Biochemist: A histidine on a strand sits among the hydrophobic and acidic residues of this site. The target is a two-component system response regulator from Spirochaetota, and the binder is a 64-residue minibinder.

Target sequence: MNNLKVLIIDDEELIRESLCDFLVDLDYTVGLSSSGEEGLHEIKTGDYDIAIIDMTLPDMNGEEFIEKAHVLNQKIKFIVHTGYTGYSPPENLIKIGITNKSVLIKPVINMQNIITLIEELVKT

Starting binder: NQEEEDKIELAILKAAVKKFKRMLKEYKEKGDDSKEGREVRRQLLQDIYYLRQAIKQLEKKLAQ

Predicted starting complex, target first:
């Protein structure tokens, strides 16, 4: 039984649906958000363990989202899901605990890597 | 021409997603929680994920 709650913040509906379907098949509880403001509301009102965040959001950049989300829930862990192959977390996100290991480049070649990363992040 | 080829590819990718989603539904309805059943569902989910990203990129290209 999997008690973990995962929030997916991505403005691309089909990507949100694919990630959701994959995680639900593995018994995760999944919330969905299509914008940064929607995602922050979900984090404020929900009890999420993990946020999977696209760095390109329609209303704010993903780094701004992560900083605000961390203030709302200091226990939430982040997975960056980005199409930018050269992405490296800046210092302000490293201080929050986001490392290069937290970054998954779109498309994720083996979606099991998402599960492995979730499991690693919740242990810390 | 290239635009015509891209539109054909888009239709093929969308048809493949539709086919794989039907297969996924059928496998879920079986209720097979064996290692083999989970592996099949996982592979279908992975394939749908890749196809959807290819569709997104191609739609972006065609919108330009």
């Amino acid at each position: 039984m999997n008690n973990l709650k995962v929030l997916i913040i991505d403005d691309e509906e089909l990507i949100r649906e694919s990630l959701c379907d994959f995680l639900v098949d593995l018994d995760y509880t999944v919330g969905l958000s299509s914008s940064g403001e929607e995602g922050l509301h979900e984090i404020k009102t929900g009890d999420y363990d993990i946020a999977i965040i696209d760095m390109t959001l329609p209303d704010m950049n993903g780094e701004e989202f992560i900083e605000k989300a961390h203030v709302l829930n200091q226990k939430i862990k982040f997975i960056v899901h980005t199409g930018y192959t050269g992405y490296s977390p800046p210092e302000n996100l490293i201080k929050i605990g986001i490392t290069n290991k937290s970054v998954l480049i779109k498309p994720v070649i083996n979606m099991q890597n998402i599960i492995t990363l979730i499991e690693e992040l919740v242990k810390t | 021409n290239q635009e015509e080829e891209d539109k054909i590819e888009l239709a093929i990718l969308k048809a493949a997603v539709k086919k794989f989603k039907r297969m996924l539904k059928e496998y879920k309805e079986k209720g097979d929680d064996s290692k083999e059943g989970r592996e099949v569902r996982r592979q279908l989910l992975q394939d749908i994920y890749y196809l959807r990203q290819a569709i997104k990129q191609l739609e972006k290209k065609l919108a330009q």

Structural biologist: Every structure and binding effect here is computed, not measured. Each mutant is built on the best design so far, the reference, and compared with it.

Biochemist: How would a binder carrying R42K/I48P fare against the target?

Structural biologist: Likely worse than the reference. Neither design has a reliable pose, so contacts cannot explain it. Both mutations lie in the binder's second helix, which proline might distort.

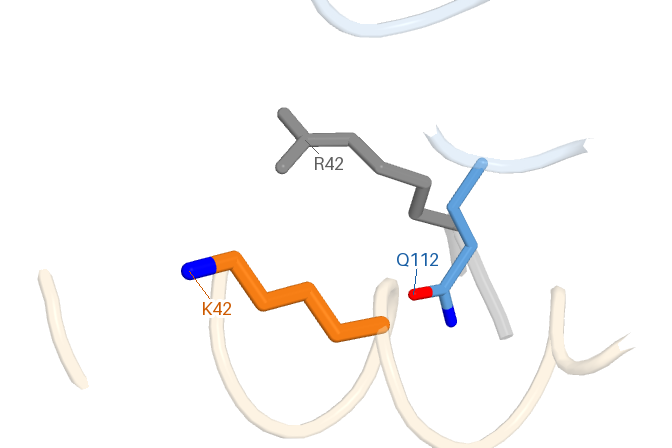
R42K near target Q112, with the old binder overlaid on the new pose, the old side chain gray, the new one orange and target residues blue. Throughout, dashed lines are the polar contacts of just the one model drawn; the description keeps to bonds found in a majority of the models.

Biochemist: Y49F/R52M/Q57M: keep or toss?

Structural biologist: Keep; predicted binding improves, and this becomes the reference. A credible pose now appears. Binder F49 nestles among target I15, L19, H81, V108, M111 and I114. Binder M52 lies against target E12, L14 and I15, and binder M57 against target K106 and P107. Shedding a hydroxyl, a charge and an amide plausibly suits this largely greasy surface, though the three share the credit.

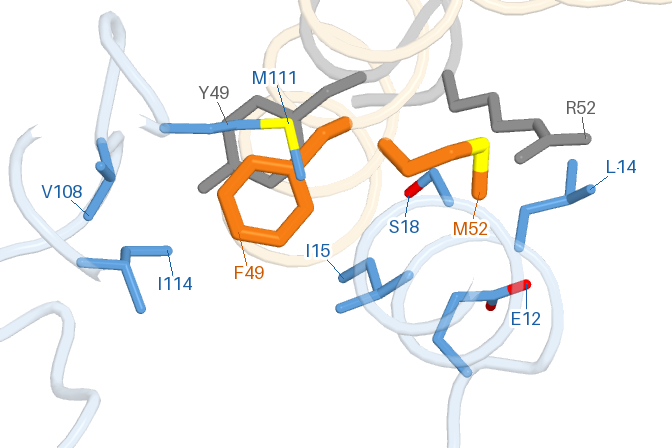
Y49F and R52M with target E12, L14, I15, V108, M111 and I114.

Biochemist: Does F49M/Q53Y/M57I weaken binding?

Structural biologist: Yes, greatly, by prediction, and the pose becomes uncertain. The binder gives up its pocket-filling ring and changes its contact with target K106 and P107. It also loses Q53, which rests on target P107 and hydrogen-bonds to target H81 and the V108 backbone. Tyrosine probably cannot copy that amide's geometry.

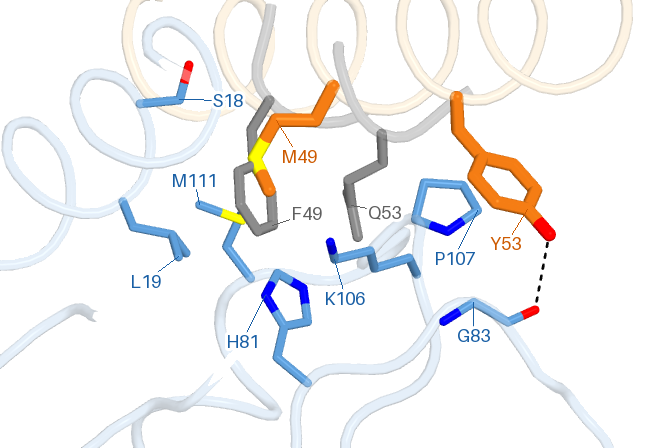
F49M and Q53Y with target L19, H81, P107 and M111.

Biochemist: Does Y50W/Q53R/K56H lose or gain affinity?

Structural biologist: It loses a great deal of predicted affinity, with no dependable pose. In the reference, binder Y50 covers target P107 and I109, while binder K56 forms salt bridges with target D10, D11 and D54. Histidine, shorter and mostly neutral, seems a poor partner for that acidic cluster, and the Q53 amide goes too.

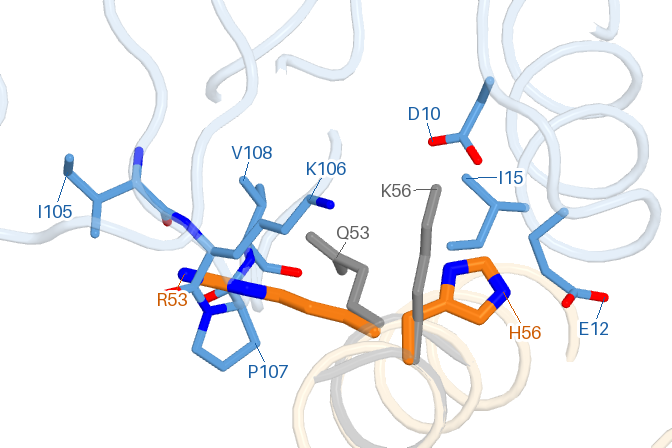
K56H and Q53R, overlaid on the earlier pose, with target D10, E12, K106 and V108.

Biochemist: Does Y50P/Q53M leave the target more firmly bound?

Structural biologist: No, much less firmly in the model, which cannot place the binder reliably. Proline removes the ring lying on target P107 and I109 and may kink the helix. Methionine approximates glutamine's size but cannot supply its hydrogen bonds.

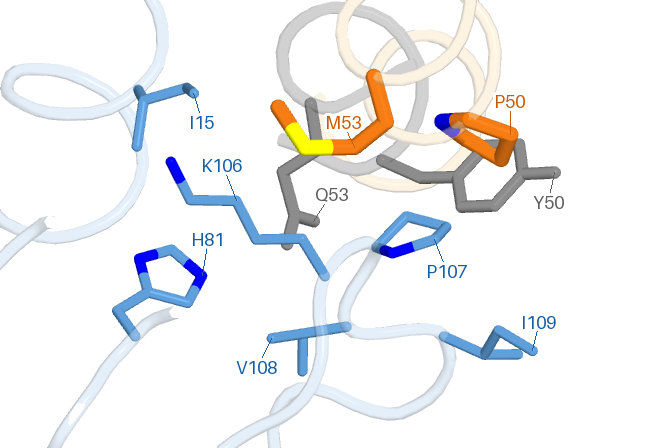
Q53M and Y50P with target H81, P107, V108 and I109.

Biochemist: Is Q53R/K60R bad news for binding?

Structural biologist: Yes, predicted binding suffers badly, and no clear pose remains. Binder K60 rests on target T56, and arginine preserves its charge. I suspect Q53R more, since it brings a long cation to a spot near target K106 where a neutral amide fits.

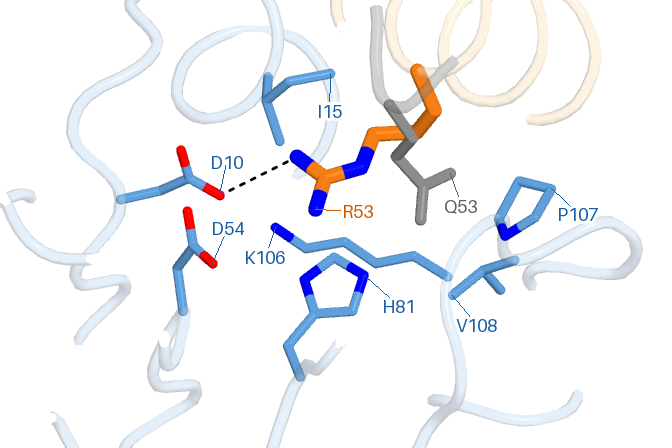
Q53R with target D10, H81, K106 and V108.

Biochemist: How would F49R/K56A/K60R fare?

Structural biologist: Likely worse than the reference, without a trustworthy pose. Arginine would have to bury a charge in the target's hydrophobic pocket, and alanine cannot bridge to its aspartates. Either could explain the decline.

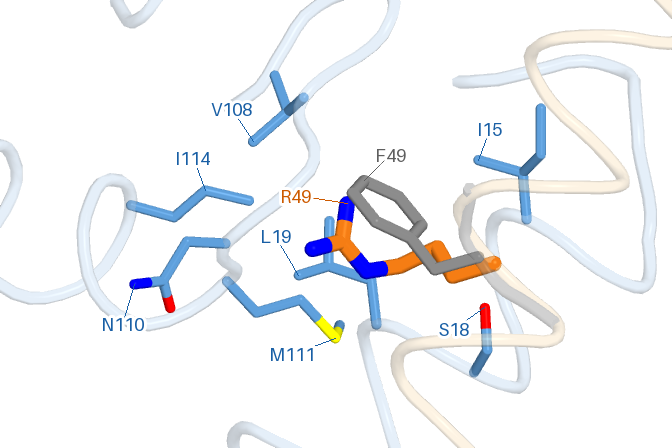
F49R, overlaid on the earlier pose, with target I15, L19, V108 and M111.

Biochemist: Keep or toss K28E/R42D/Q53M?

Structural biologist: Toss; computed binding worsens and the pose is unresolved. In the reference, binder K28, on the first helix, pairs with target D21. Binder R42 pairs with target D25 and leans on F22. Reversing both charges presumably turns attraction into repulsion, on top of losing the Q53 hydrogen bonds.

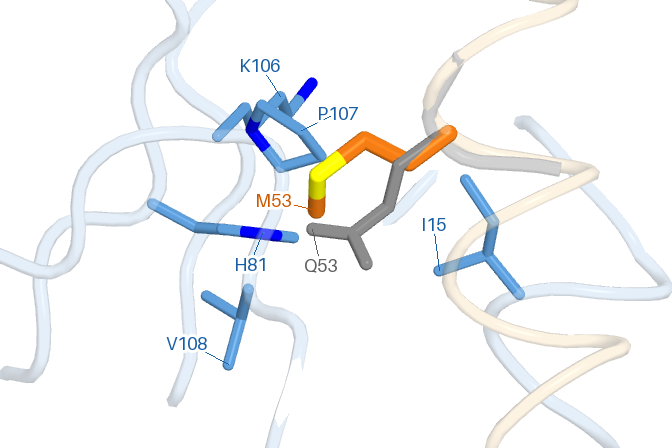
Q53M, overlaid on the earlier pose, with target H81, P107 and V108.

Biochemist: Does L45I/Q53K weaken binding?

Structural biologist: Yes, the predicted drop is large, and the model settles on no pose. Binder L45 touches target D21, and isoleucine only shifts its branch point. Lysine seems the harsher change, since it cannot accept a hydrogen bond as glutamine can.

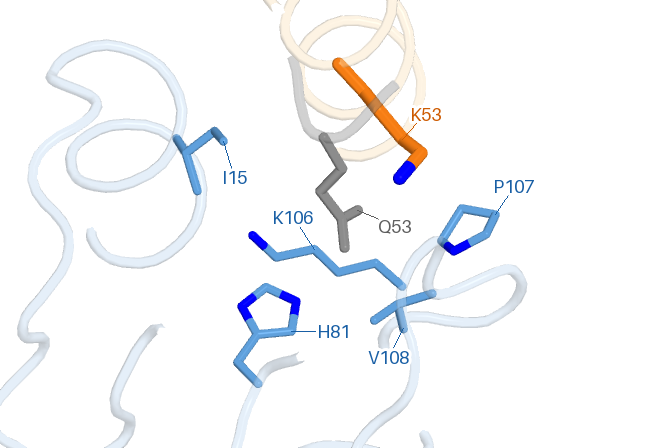
Q53K with target I15, H81, K106 and V108.

Biochemist: Is affinity lost or gained with V17L/L58V/K60A?

Structural biologist: Lost, according to the prediction, along with a convincing pose. Binder V17 only grazes target L14, binder L58 makes no lasting contact, and K60A removes the side chain that reaches target T56. These peripheral contacts explain little.

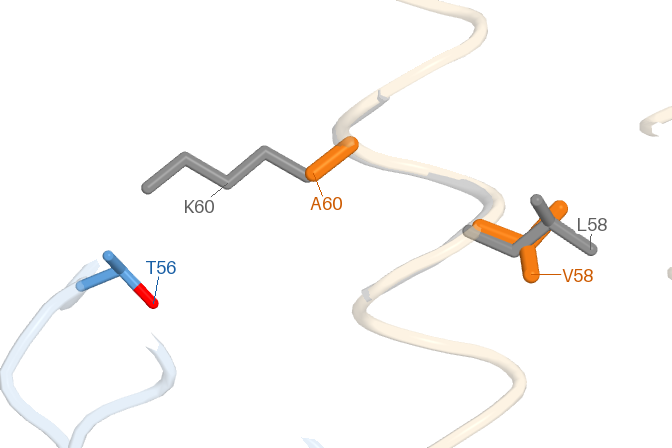
K60A and L58V, overlaid on the earlier pose, with target T56.

Biochemist: Would F20Y/Q46N hold the target more firmly?

Structural biologist: Yes, far more firmly by prediction, making it the new reference. Binder Q46 touches target M111 and hydrogen-bonds to its backbone. The shorter N46 keeps both contacts and adds a bond to the target's I109 backbone. Binder L45 also gains target F22, and binder I48 gains target S18, suggesting closer seating. Position 20, on the first helix, has no steady target contact either way, so asparagine is the likelier cause, though it is not isolated.

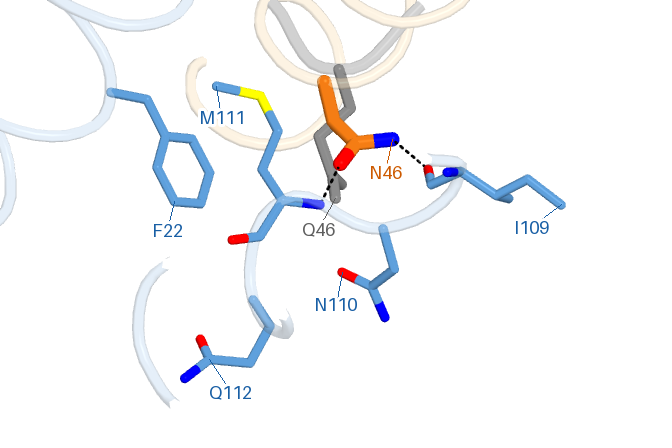
Q46N with target F22, I109, N110 and M111.

Biochemist: Does K21R/D47G/M57L spell trouble for binding?

Structural biologist: No, predicted binding rises, and this takes over as the reference. Binder R21 touches target L14 as the lysine does, and binder L57 retains target K106 and P107. Position 47 stays clear of the target, while binder K56 loses its bridge to target D54. The contacts don't account for the gain.

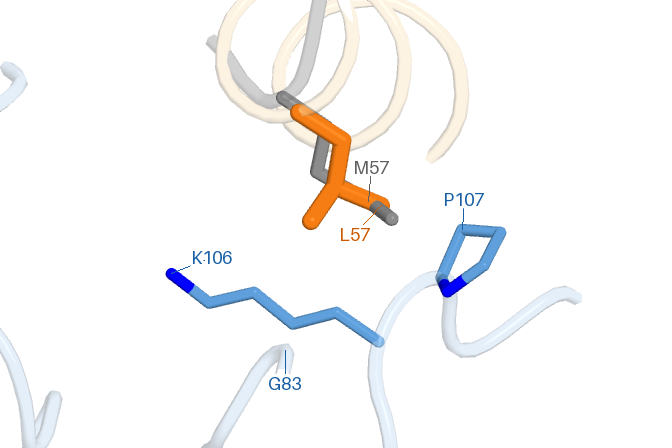
M57L with target G83, K106 and P107.

Biochemist: How would the binder do with N46S/F49Q/Q53W?

Structural biologist: Likely far worse than the reference, with no secure pose. Serine may be too short to bridge the backbone of target I109 and M111. Glutamine puts a polar group into the greasy pocket, and tryptophan puts bulk where an amide bonds to target H81.

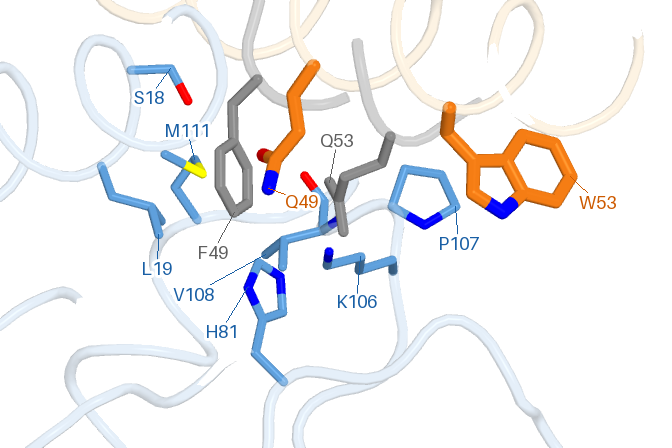
F49Q and Q53W with target L19, H81, V108 and M111.

Biochemist: And R42K/L45K, keep or toss?

Structural biologist: Toss; modelled binding worsens sharply. Binder K42 still touches target F22 but loses arginine's salt bridge to D25. Binder K45 picks up that bridge and keeps target D21, yet gives up leucine's packing on S18 and F22. Binder K56 also regains target D54. Apparently these salt bridges cannot make up for the lost packing.

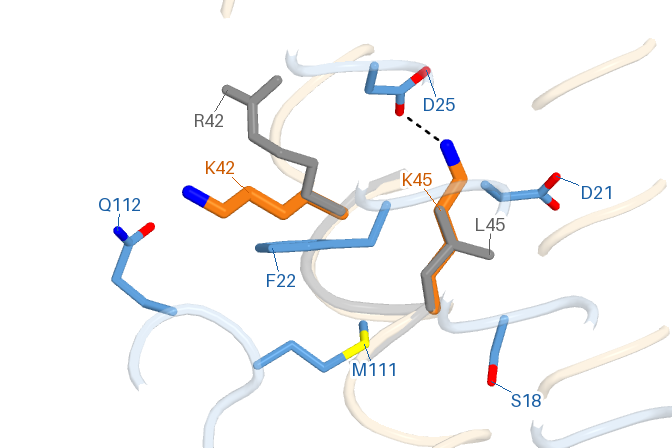
L45K and R42K with target S18, D21, F22 and D25.

Biochemist: Is binding weakened by R21S/K28S/F49W?

Structural biologist: Yes, it is expected to be much weaker, and the pose is in doubt. The serines remove the first helix's contact with target L14 and its salt bridge to target D21. Tryptophan remains aromatic but may be too big for the pocket.

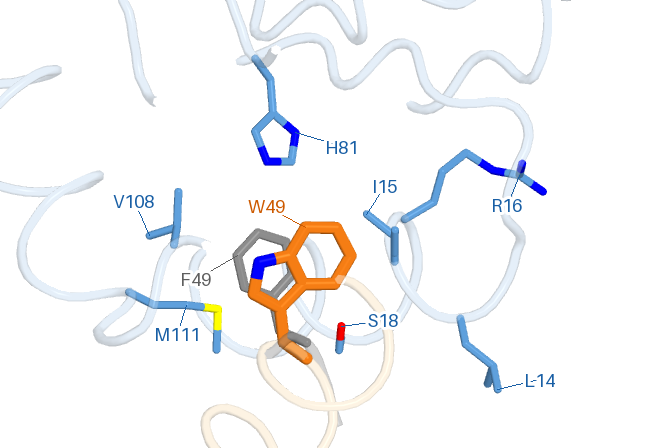
F49W, overlaid on the earlier pose, with target I15, H81, V108 and M111.

Biochemist: Does the Y50S/L57V mutant gain affinity or lose it?

Structural biologist: It loses predicted affinity. Binder S50 keeps target I109 and binder V57 keeps target K106, but neither smaller side chain reaches target P107. Binder K56 trades its contact with target E12 for the D54 bridge, and binder K60 gains a hydrogen bond to target T56. Uncovering the proline probably costs more than those polar contacts return.

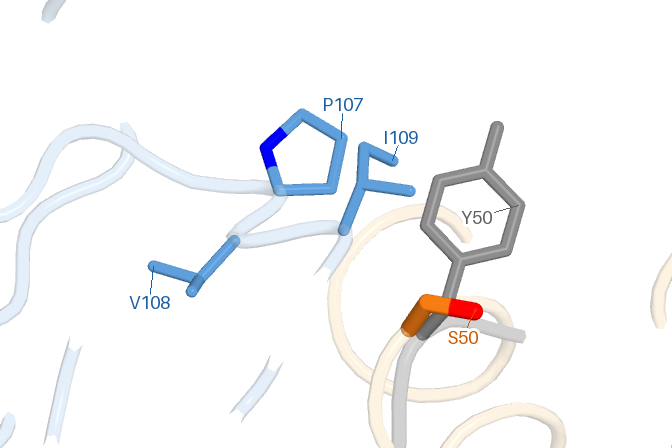
Y50S with target P107, V108 and I109.

Biochemist: Is the target bound more firmly with L44P/L45I?

Structural biologist: Yes, more firmly in the prediction, so both are kept. Binder I45 retains target S18, D21 and F22 and adds M111. Binder R38 now bridges to target D27, rests on D25 and bonds to its backbone. Position 44 has no steady target contact before or after, but proline may reshape the nearby helix; the two effects cannot be separated. This result also points to Q53K as the problem in L45I/Q53K, although the backgrounds differ.

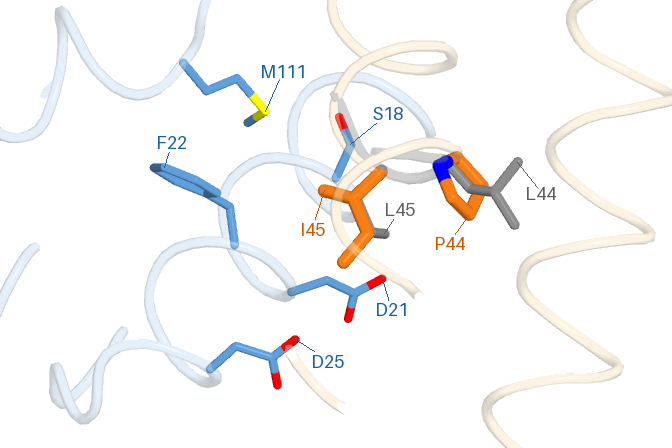
L45I and L44P with target S18, D21, F22, D25 and M111.

Biochemist: Which design is best overall?

Structural biologist: That last mutant, predicted to bind far better than the start, with a confidently modelled interface. It carries F20Y/K21R/L44P/L45I/Q46N/D47G/Y49F/R52M/Q57L.

Final binder: NQEEEDKIELAILKAAVKKYRRMLKEYKEKGDDSKEGREVRRQPINGIFYLMQAIKLLEKKLAQ

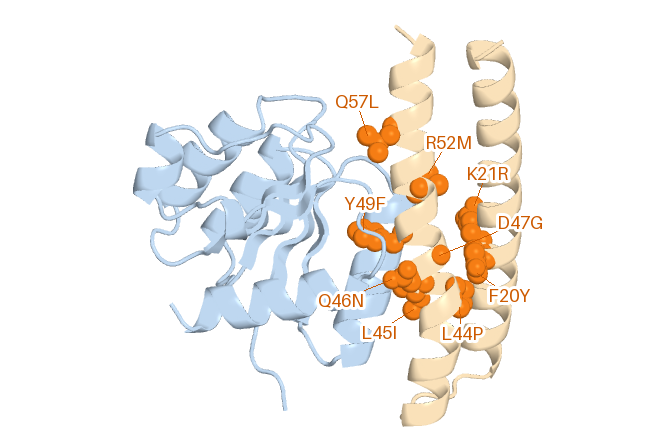
The final complex, with the target pale blue, the binder pale orange and side chains that differ from the start as orange spheres.

Biochemist: So what does this target want from a binder?

Structural biologist: The predictions favor one helix with a hydrophobic center. Binder F49 fills the pocket around target I15, L19, V108 and M111, flanked by nonpolar I45, I48 and M52. Binder Y50 and L57 are large enough to cover target P107. Two amides, binder N46 and Q53, hydrogen-bond to the backbone of the target's V108 to M111 stretch, with Q53 also engaging H81. Positive charges line the rim: binder K56 faces target D10 and D11, K28 faces D21, and R38 and R41 face D27 and D25, while binder R42 leans on F22.

The predictions disfavor replacing F49 or Q53, putting charge at 45, shrinking 50 and 57, and making the binder's rim acidic. Because these mutations all come in combinations, each single-position preference remains an inference.